Engineer: The target is a DUF982 domain-containing protein from Mesorhizobium: MNDKMFPRPIRLKFAPERERVVRSAWEGLECLGDWPAGQGRQYRAALRSCRDALDGWTPAEKAMRAMIDAAREARILQ

The starting antibody Fv, numbered sequentially along each chain, is: VH: QVQLVQSGAEVKKPGSSVKVSCKASGYTFRRLEISWVRQAPGQGLEYLGYIFIVAGLTNYNEKFKGRVTITADKSTSTAYMELSSLRSEDTAVYYCARSNIGTRELVGFAVWGQGTMVTVSS VL: DVVMTQSPLSLPVTLGQPASISCRSSQSLPQTLGGTRLNWFQQRPGQSPRRLIYKVSNRSSGVPDRFSGSGSGTDFTLKISRVEAEDVGVYYCMQYLHDPATFGQGTKLEIK

The two are predicted to dock like this:
Amino acid sequence: MNDKMFPRPIRLKFAPERERVVRSAWEGLECLGDWPAGQGRQYRAALRSCRDALDGWTPAEKAMRAMIDAAREARILQ
Amino acid sequence: QVQLVQSGAEVKKPGSSVKVSCKASGYTFRRLEISWVRQAPGQGLEYLGYIFIVAGLTNYNEKFKGRVTITADKSTSTAYMELSSLRSEDTAVYYCARSNIGTRELVGFAVWGQGTMVTVSS
Amino acid sequence: DVVMTQSPLSLPVTLGQPASISCRSSQSLPQTLGGTRLNWFQQRPGQSPRRLIYKVSNRSSGVPDRFSGSGSGTDFTLKISRVEAEDVGVYYCMQYLHDPATFGQGTKLEIK
């Protein structure tokens, strides 16, 4: 599989002592599978953008930005 | 080479549920997207939804809101589609189809299963 | 939902002659980095659908070069340069840019 690396990593805090560093569109999809409650608009956009980046439809930077927006929506962005 | 093998034909009563299986042969199951499509007799193709196997992420056609559930079992490399509250209009051949995620090759229903006839009659 | 409209719905063709199938979407399918999310499928009598063309113009493996696709925006075309007996069946276009993915009504190709 050709993963798509983000221009820089994203830090997500799922719990007070549980943090993940997301470096790629594949890792983004894995995190979205365990996403906190609230599958809102930004969650769905991140799902599609990470999928699209892996399939070569969009740049990895767009998927990174969608993940950031989803993390803000879920209140887990560091 | 990945093949999709579906479960056998089913006859169901209105109001019941049906669960169709789609077994993927191969060792790349977790990298698959499995989609479900149906075709009523003499009619065209209708999309139901998909599952990204890696994280169990699903997306459904709103037309089937609340009636369709798509799941996967990674240990048996099998995806499932369950349709509940069956009506005569649900009589159709149900297909699974797959794409490989992250290959830069074609996505969008690259390989299809053989189809499963589901007949709903009173 | 994006409506995909195929024309014609019935296409009788003389063996060895060209065939052309039109597919029009109710919303634009703009090109992205990876191309345009428009595929064509063939369904022979009694068989599962088979992908012929992906991303408008790319032939799937094992598809003869007499099949070609073109188009952009809302207007797409599948062409068969010389129809053969094995080409009998129903042809569907599909868009998968807008949720949900949607198919055209199908075009039934028959030999005259």

Analyst: Every structure and binding effect discussed here is a prediction, not a measurement.

Engineer: What does A to V at position 55 of VH, in CDR-H2, do?

Analyst: It is predicted to impair binding. Neither the start nor this variant can be placed reliably on the target, so contacts offer no explanation. The start remains the running best.

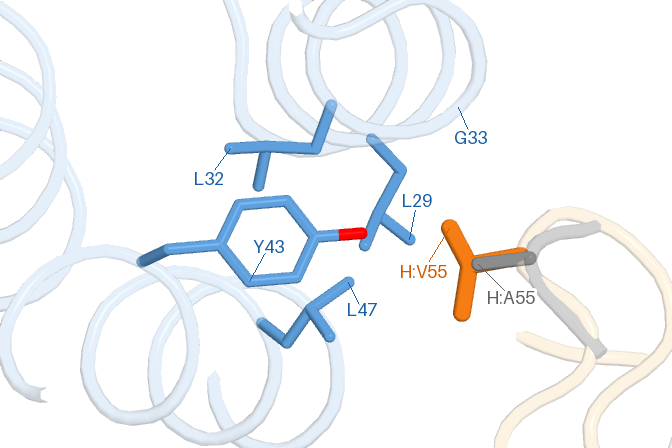
VH A to V at position 55, old binder laid onto the new pose, with the old side chain gray, the new one orange and target residues including L29, Y43 and L47 blue. Here and below, any dashes link polar atoms that lie close in one sampled model; the discussion ignores those that don't recur across predictions.

Engineer: And R to H at position 30 of VH, in CDR-H1?

Analyst: Predicted binding is about the same. Histidine is shorter and mostly uncharged, but the pose is uncertain with either residue, and R30 stays.

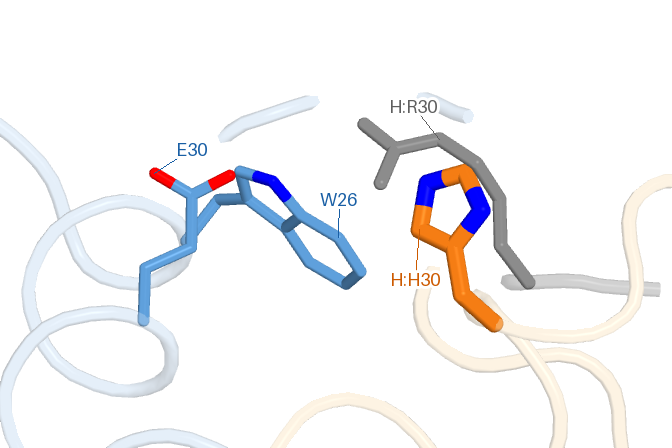
VH R to H at position 30, with target W26 and E30.

Engineer: What about G to V at position 102 of VH, in CDR-H3?

Analyst: The variant underperforms in silico. Valine may restrict a backbone that needs glycine's freedom, though without a dependable pose that is conjecture.

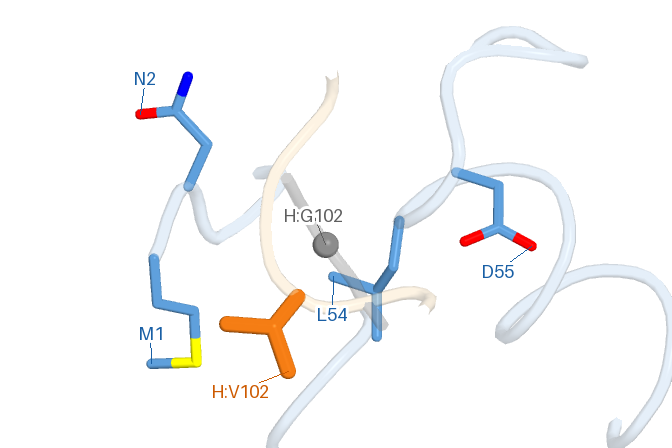
VH G to V at position 102, with target M1, N2, L54 and D55.

Engineer: How does L to F at position 33 of VL, in CDR-L1, fare?

Analyst: It is computed to be unfavorable. The binding geometry is unresolved, so nothing shows why the aromatic ring does worse than leucine.

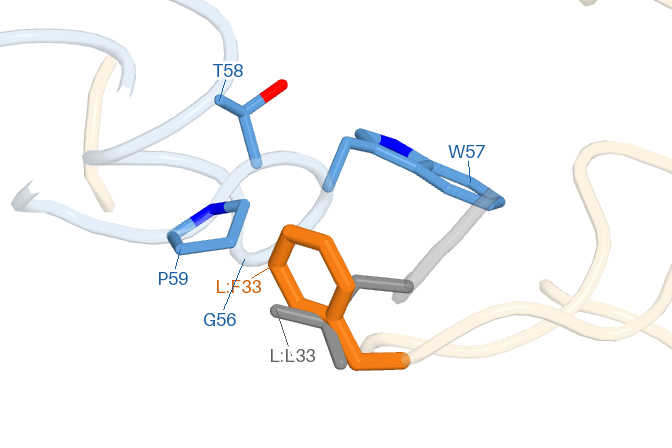
VL L to F at position 33, with target G56 through P59.

Engineer: What happens with F to E at position 52 of VH, in CDR-H2?

Analyst: The modelled interaction gets weaker. A charge is costly to bury where a hydrophobic ring once sat, but there is no trustworthy pose to confirm that reading.

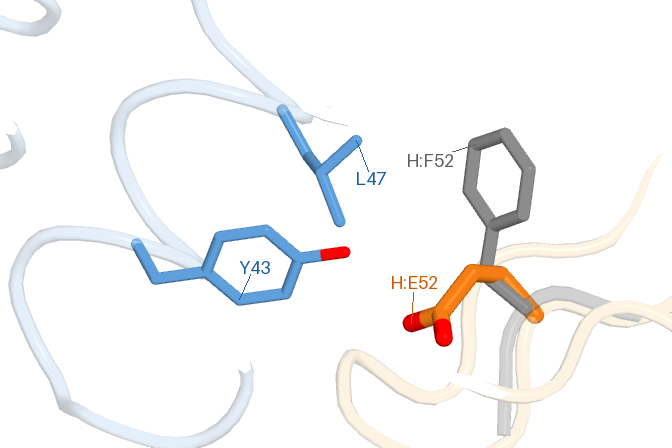
VH F to E at position 52, old binder laid onto the new pose, with target Y43 and L47.

Engineer: And L to F at position 57 of VH, in the same loop?

Analyst: That is predicted to stabilize the complex greatly, and the variant becomes the running best. With leucine the pose is uncertain; with phenylalanine it is defined, and the ring rests against target Q39, R44 and L47. A broad, flat side chain plausibly covers the target's leucine and the nonpolar stems of its polar neighbors better.

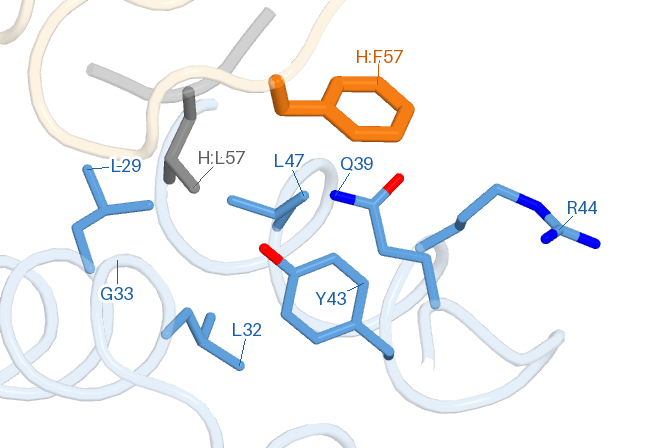
VH L to F at position 57, with target residues including Q39, Y43, R44 and L47.

Engineer: What if VH CDR-H3 takes both G to I at position 102 and V to N at position 107?

Analyst: The pair is predicted to impair binding severely. In the running best, the VH G102 backbone hydrogen-bonds to target D55, and VH V107 lies against target D55 and W57. The variant has no reliable pose. Crowding at 102 or polarity at 107 could be responsible, and their effects cannot be separated.

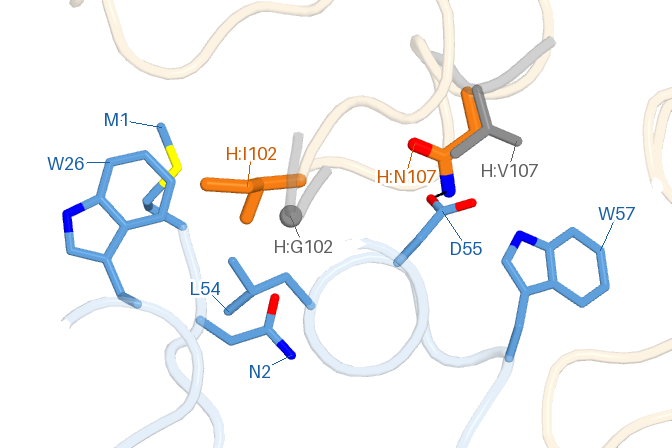
VH G to I at position 102 and V to N at position 107, with target residues including D55 and W57.

Engineer: How about E to D at position 33 of VH, in CDR-H1?

Analyst: The modelled interaction gets much weaker. VH E33 forms a salt bridge with target R51, whereas aspartate leaves the pose uncertain. The charge is the same and the side chain one carbon shorter, which suggests that reach matters here.

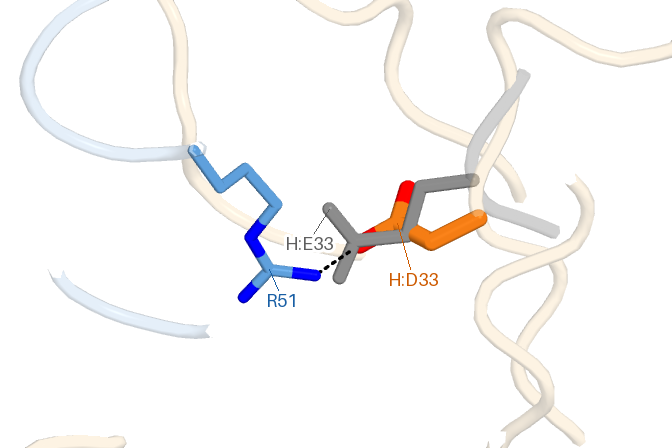
VH E to D at position 33, with target R51.

Engineer: In VL CDR-L1, what comes of T to M at position 32 together with L to I at position 33?

Analyst: Together they are computed to be unfavorable. VL T32 and the VL L33 backbone both hydrogen-bond to the target W57 backbone, and the leucine meets target T58 and P59. Afterward, methionine only leans on W57, and isoleucine grazes target G56 and W57. VH V107 and VL Y96 also lose their packing against W57. Losing threonine's hydroxyl may contribute, but neither change is isolated.

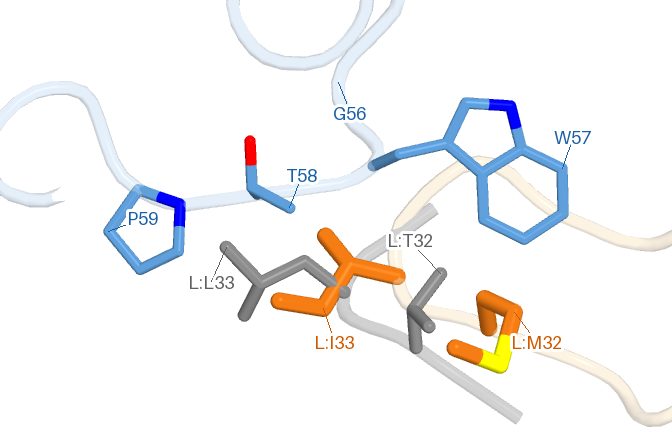
VL T to M at position 32 and L to I at position 33, with target G56 through P59.

Engineer: What does V to N at position 54 of VH, in CDR-H2, do?

Analyst: It is predicted to destabilize the complex sharply. Valine nestles against target W26, L29 and E30, while the asparagine variant cannot be placed with confidence. A polar amide probably suits this largely hydrophobic helical patch poorly.

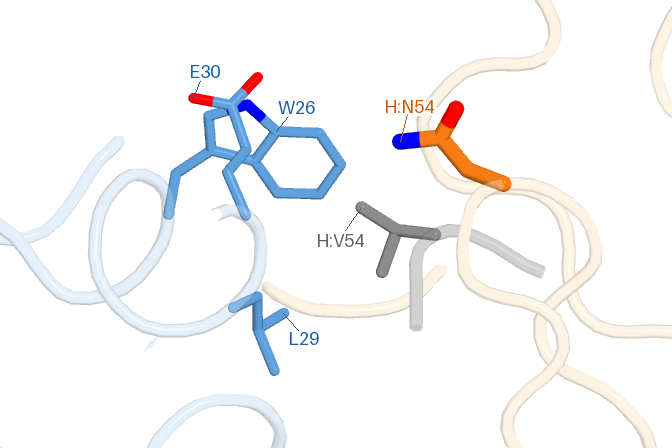
VH V to N at position 54, variant laid onto the earlier pose, with target W26, L29 and E30.

Engineer: And R to P at position 104 of VH, in CDR-H3?

Analyst: This variant outperforms the running best in silico and replaces it. Arginine sits near target K4, positive against positive, whereas proline just brushes target D55. A similar pairing of VL R37 with target R51 also disappears. Relief of repulsion may outweigh what is lost at target W57, namely packing by VH V107 and the backbone hydrogen bond from VL L33.

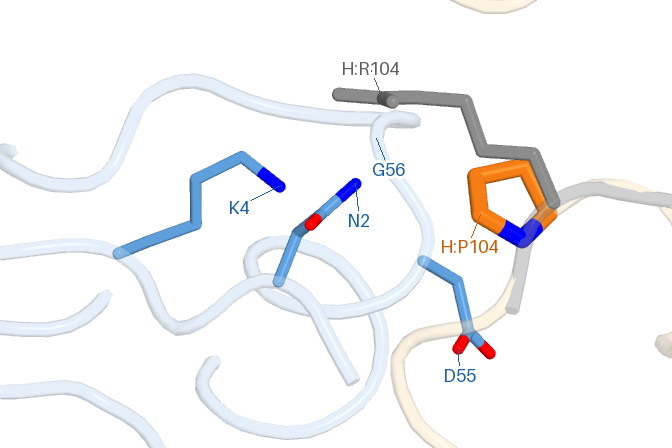
VH R to P at position 104, with target N2, K4, D55 and G56.

Engineer: How does V to F at position 54 of VH fare?

Analyst: It is computed to be strongly unfavorable. Valine contacts target W26 and E30 here, but phenylalanine keeps only E30. VH F52 also loses target R51, and VL R37 comes near the like-charged target R48. Taken with the asparagine result, this suggests the site needs something both small and nonpolar.

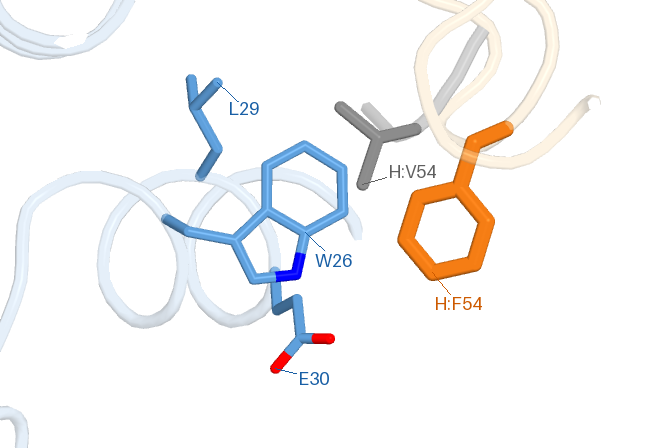
VH V to F at position 54, with target W26, L29 and E30.

Engineer: What about F to I at position 52 of VH, plus Y to F at position 96 of VL, in CDR-L3?

Analyst: The pair is predicted to improve binding greatly, and both changes enter the running best. VH F52 touches target L47 and R51, while isoleucine keeps just R51. VL Y96 hardly reaches target W57, while phenylalanine packs against it. Dropping the hydroxyl may let the rings settle together, and isoleucine may fit more easily beside R51, but neither can be credited alone.

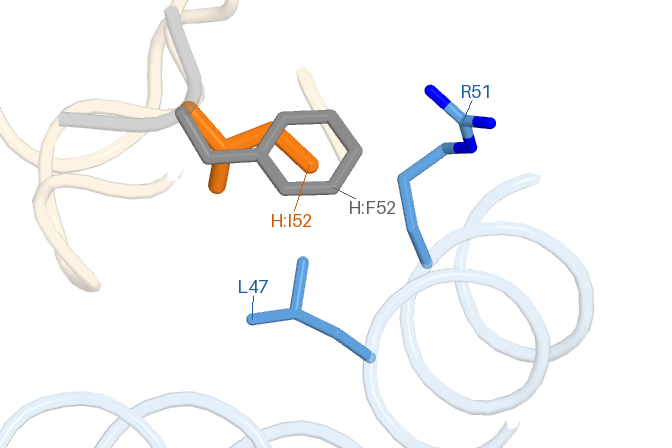
VH F to I at position 52, with target L47 and R51.

Engineer: What happens with R to Y at position 37 of VL, in CDR-L1?

Analyst: The modelled interaction gets weaker. Tyrosine preserves arginine's packing against target W57 but gives up its salt bridge to target D52. Elsewhere, VL L33 regains its backbone bond to W57, and target R48 gains a hydrogen bond from the VL L97 backbone and a salt bridge with VL D99. Those gains apparently do not make up for losing D52.

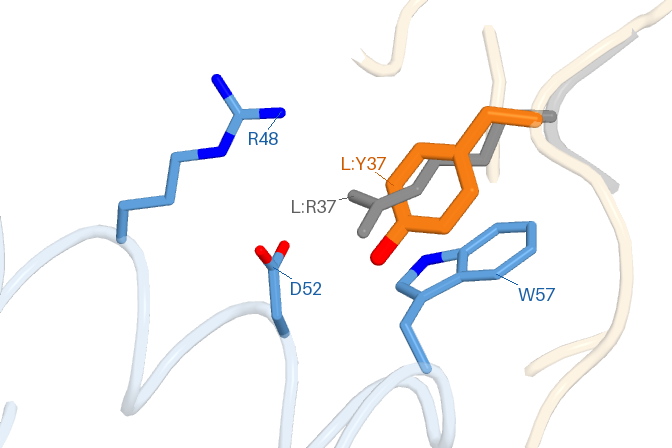
VL R to Y at position 37, with target R48, D52 and W57.

Engineer: And I to Y at position 101 of VH, in CDR-H3?

Analyst: It underperforms in silico. Isoleucine rests on target L54, and tyrosine reaches target R51 too. VH Y50 also gains contact with R51, and VH G102 a backbone bond with L54. However, VH R31, I52 and F57 lose their packing against target M1, R51 and Y43, respectively. The larger ring seems to gain local contact at the expense of the wider fit.

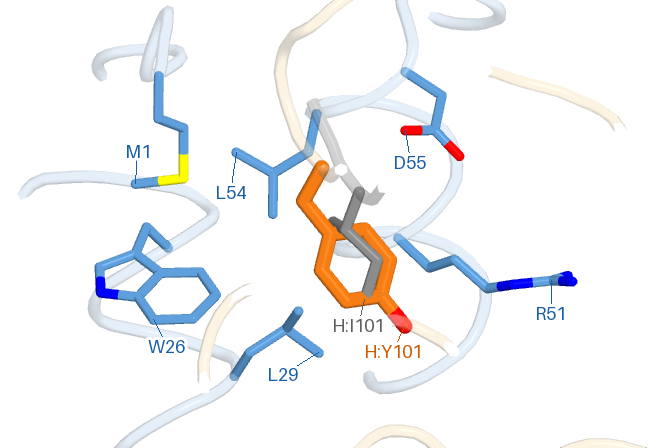
VH I to Y at position 101, with target residues including M1, R51 and L54.

Engineer: How about V to Y at position 107 of VH?

Analyst: That is predicted to destabilize the complex. Tyrosine keeps valine's contact with target D55 and adds packing and a hydrogen bond to target R51, so the contacts do not explain the outcome.

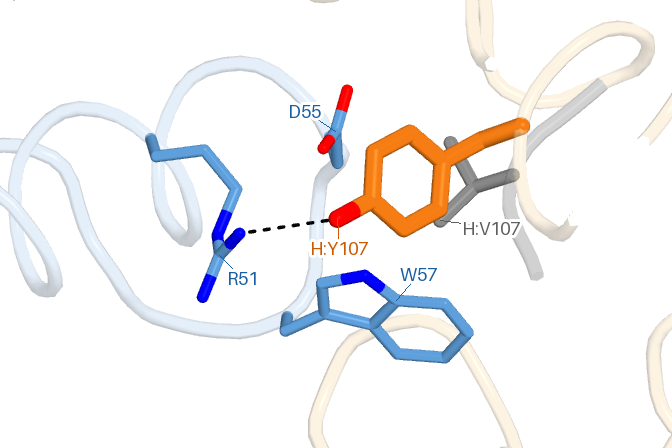
VH V to Y at position 107, with target R51, D55 and W57.

Engineer: What does Y to W at position 27 of VH, in CDR-H1, do?

Analyst: It is computed to be roughly neutral and is not kept. Tyrosine only skims target M1, and tryptophan makes no lasting target contact, although VH I101 picks up target R51. The position looks peripheral.

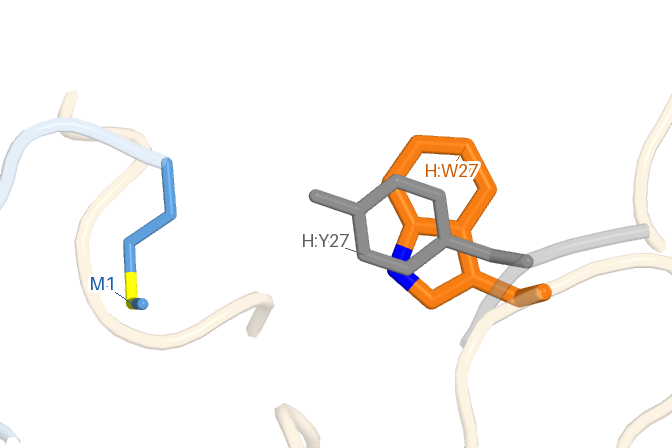
VH Y to W at position 27, with target M1.

Engineer: Which design comes out best overall?

Analyst: The one carrying VH I52, F57 and P104 with VL F96. It far outperforms the start in silico, and its interface is confidently predicted. Its sequence is: VH: QVQLVQSGAEVKKPGSSVKVSCKASGYTFRRLEISWVRQAPGQGLEYLGYIIIVAGFTNYNEKFKGRVTITADKSTSTAYMELSSLRSEDTAVYYCARSNIGTPELVGFAVWGQGTMVTVSS VL: DVVMTQSPLSLPVTLGQPASISCRSSQSLPQTLGGTRLNWFQQRPGQSPRRLIYKVSNRSSGVPDRFSGSGSGTDFTLKISRVEAEDVGVYYCMQFLHDPATFGQGTKLEIK

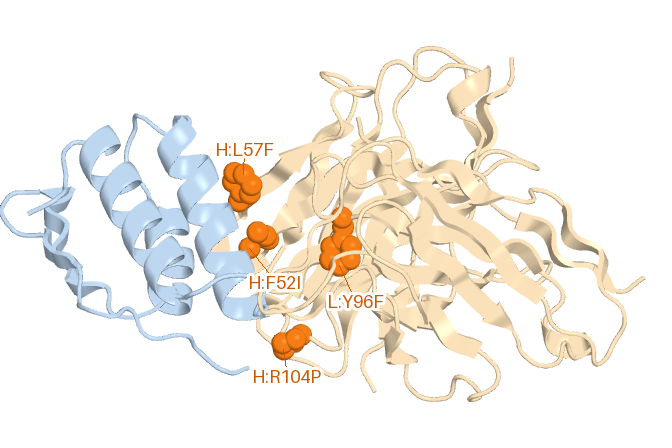
The final complex, target pale blue and binder pale orange, with side chains that differ from the start as orange spheres.

Engineer: So what does this target want from a binder?

Analyst: Along the target's helices, the predictions favor nonpolar side chains of particular sizes: phenylalanine at VH 57 against target Y43, R44 and L47, a small valine at VH 54 against target W26, L29 and E30, and isoleucine at VH 101 on target L54. They also favor complementary charges, with VH E33 long enough to reach target R51 and VL R37 paired with target D52.

Around target D55 and W57, they favor glycine at VH 102, valine at VH 107, and hydrogen bonds from VL CDR-L1 to the target backbone. VL F96 on target W57 and VH I52 on target R51 are supported as a pair.

They argue against arginine at VH 104 near target K4, glutamate at VH 52, a polar amide at VH 54, and bulky rings at VH 54, 101 and 107 or VL 33 and 37, even where a ring adds contacts.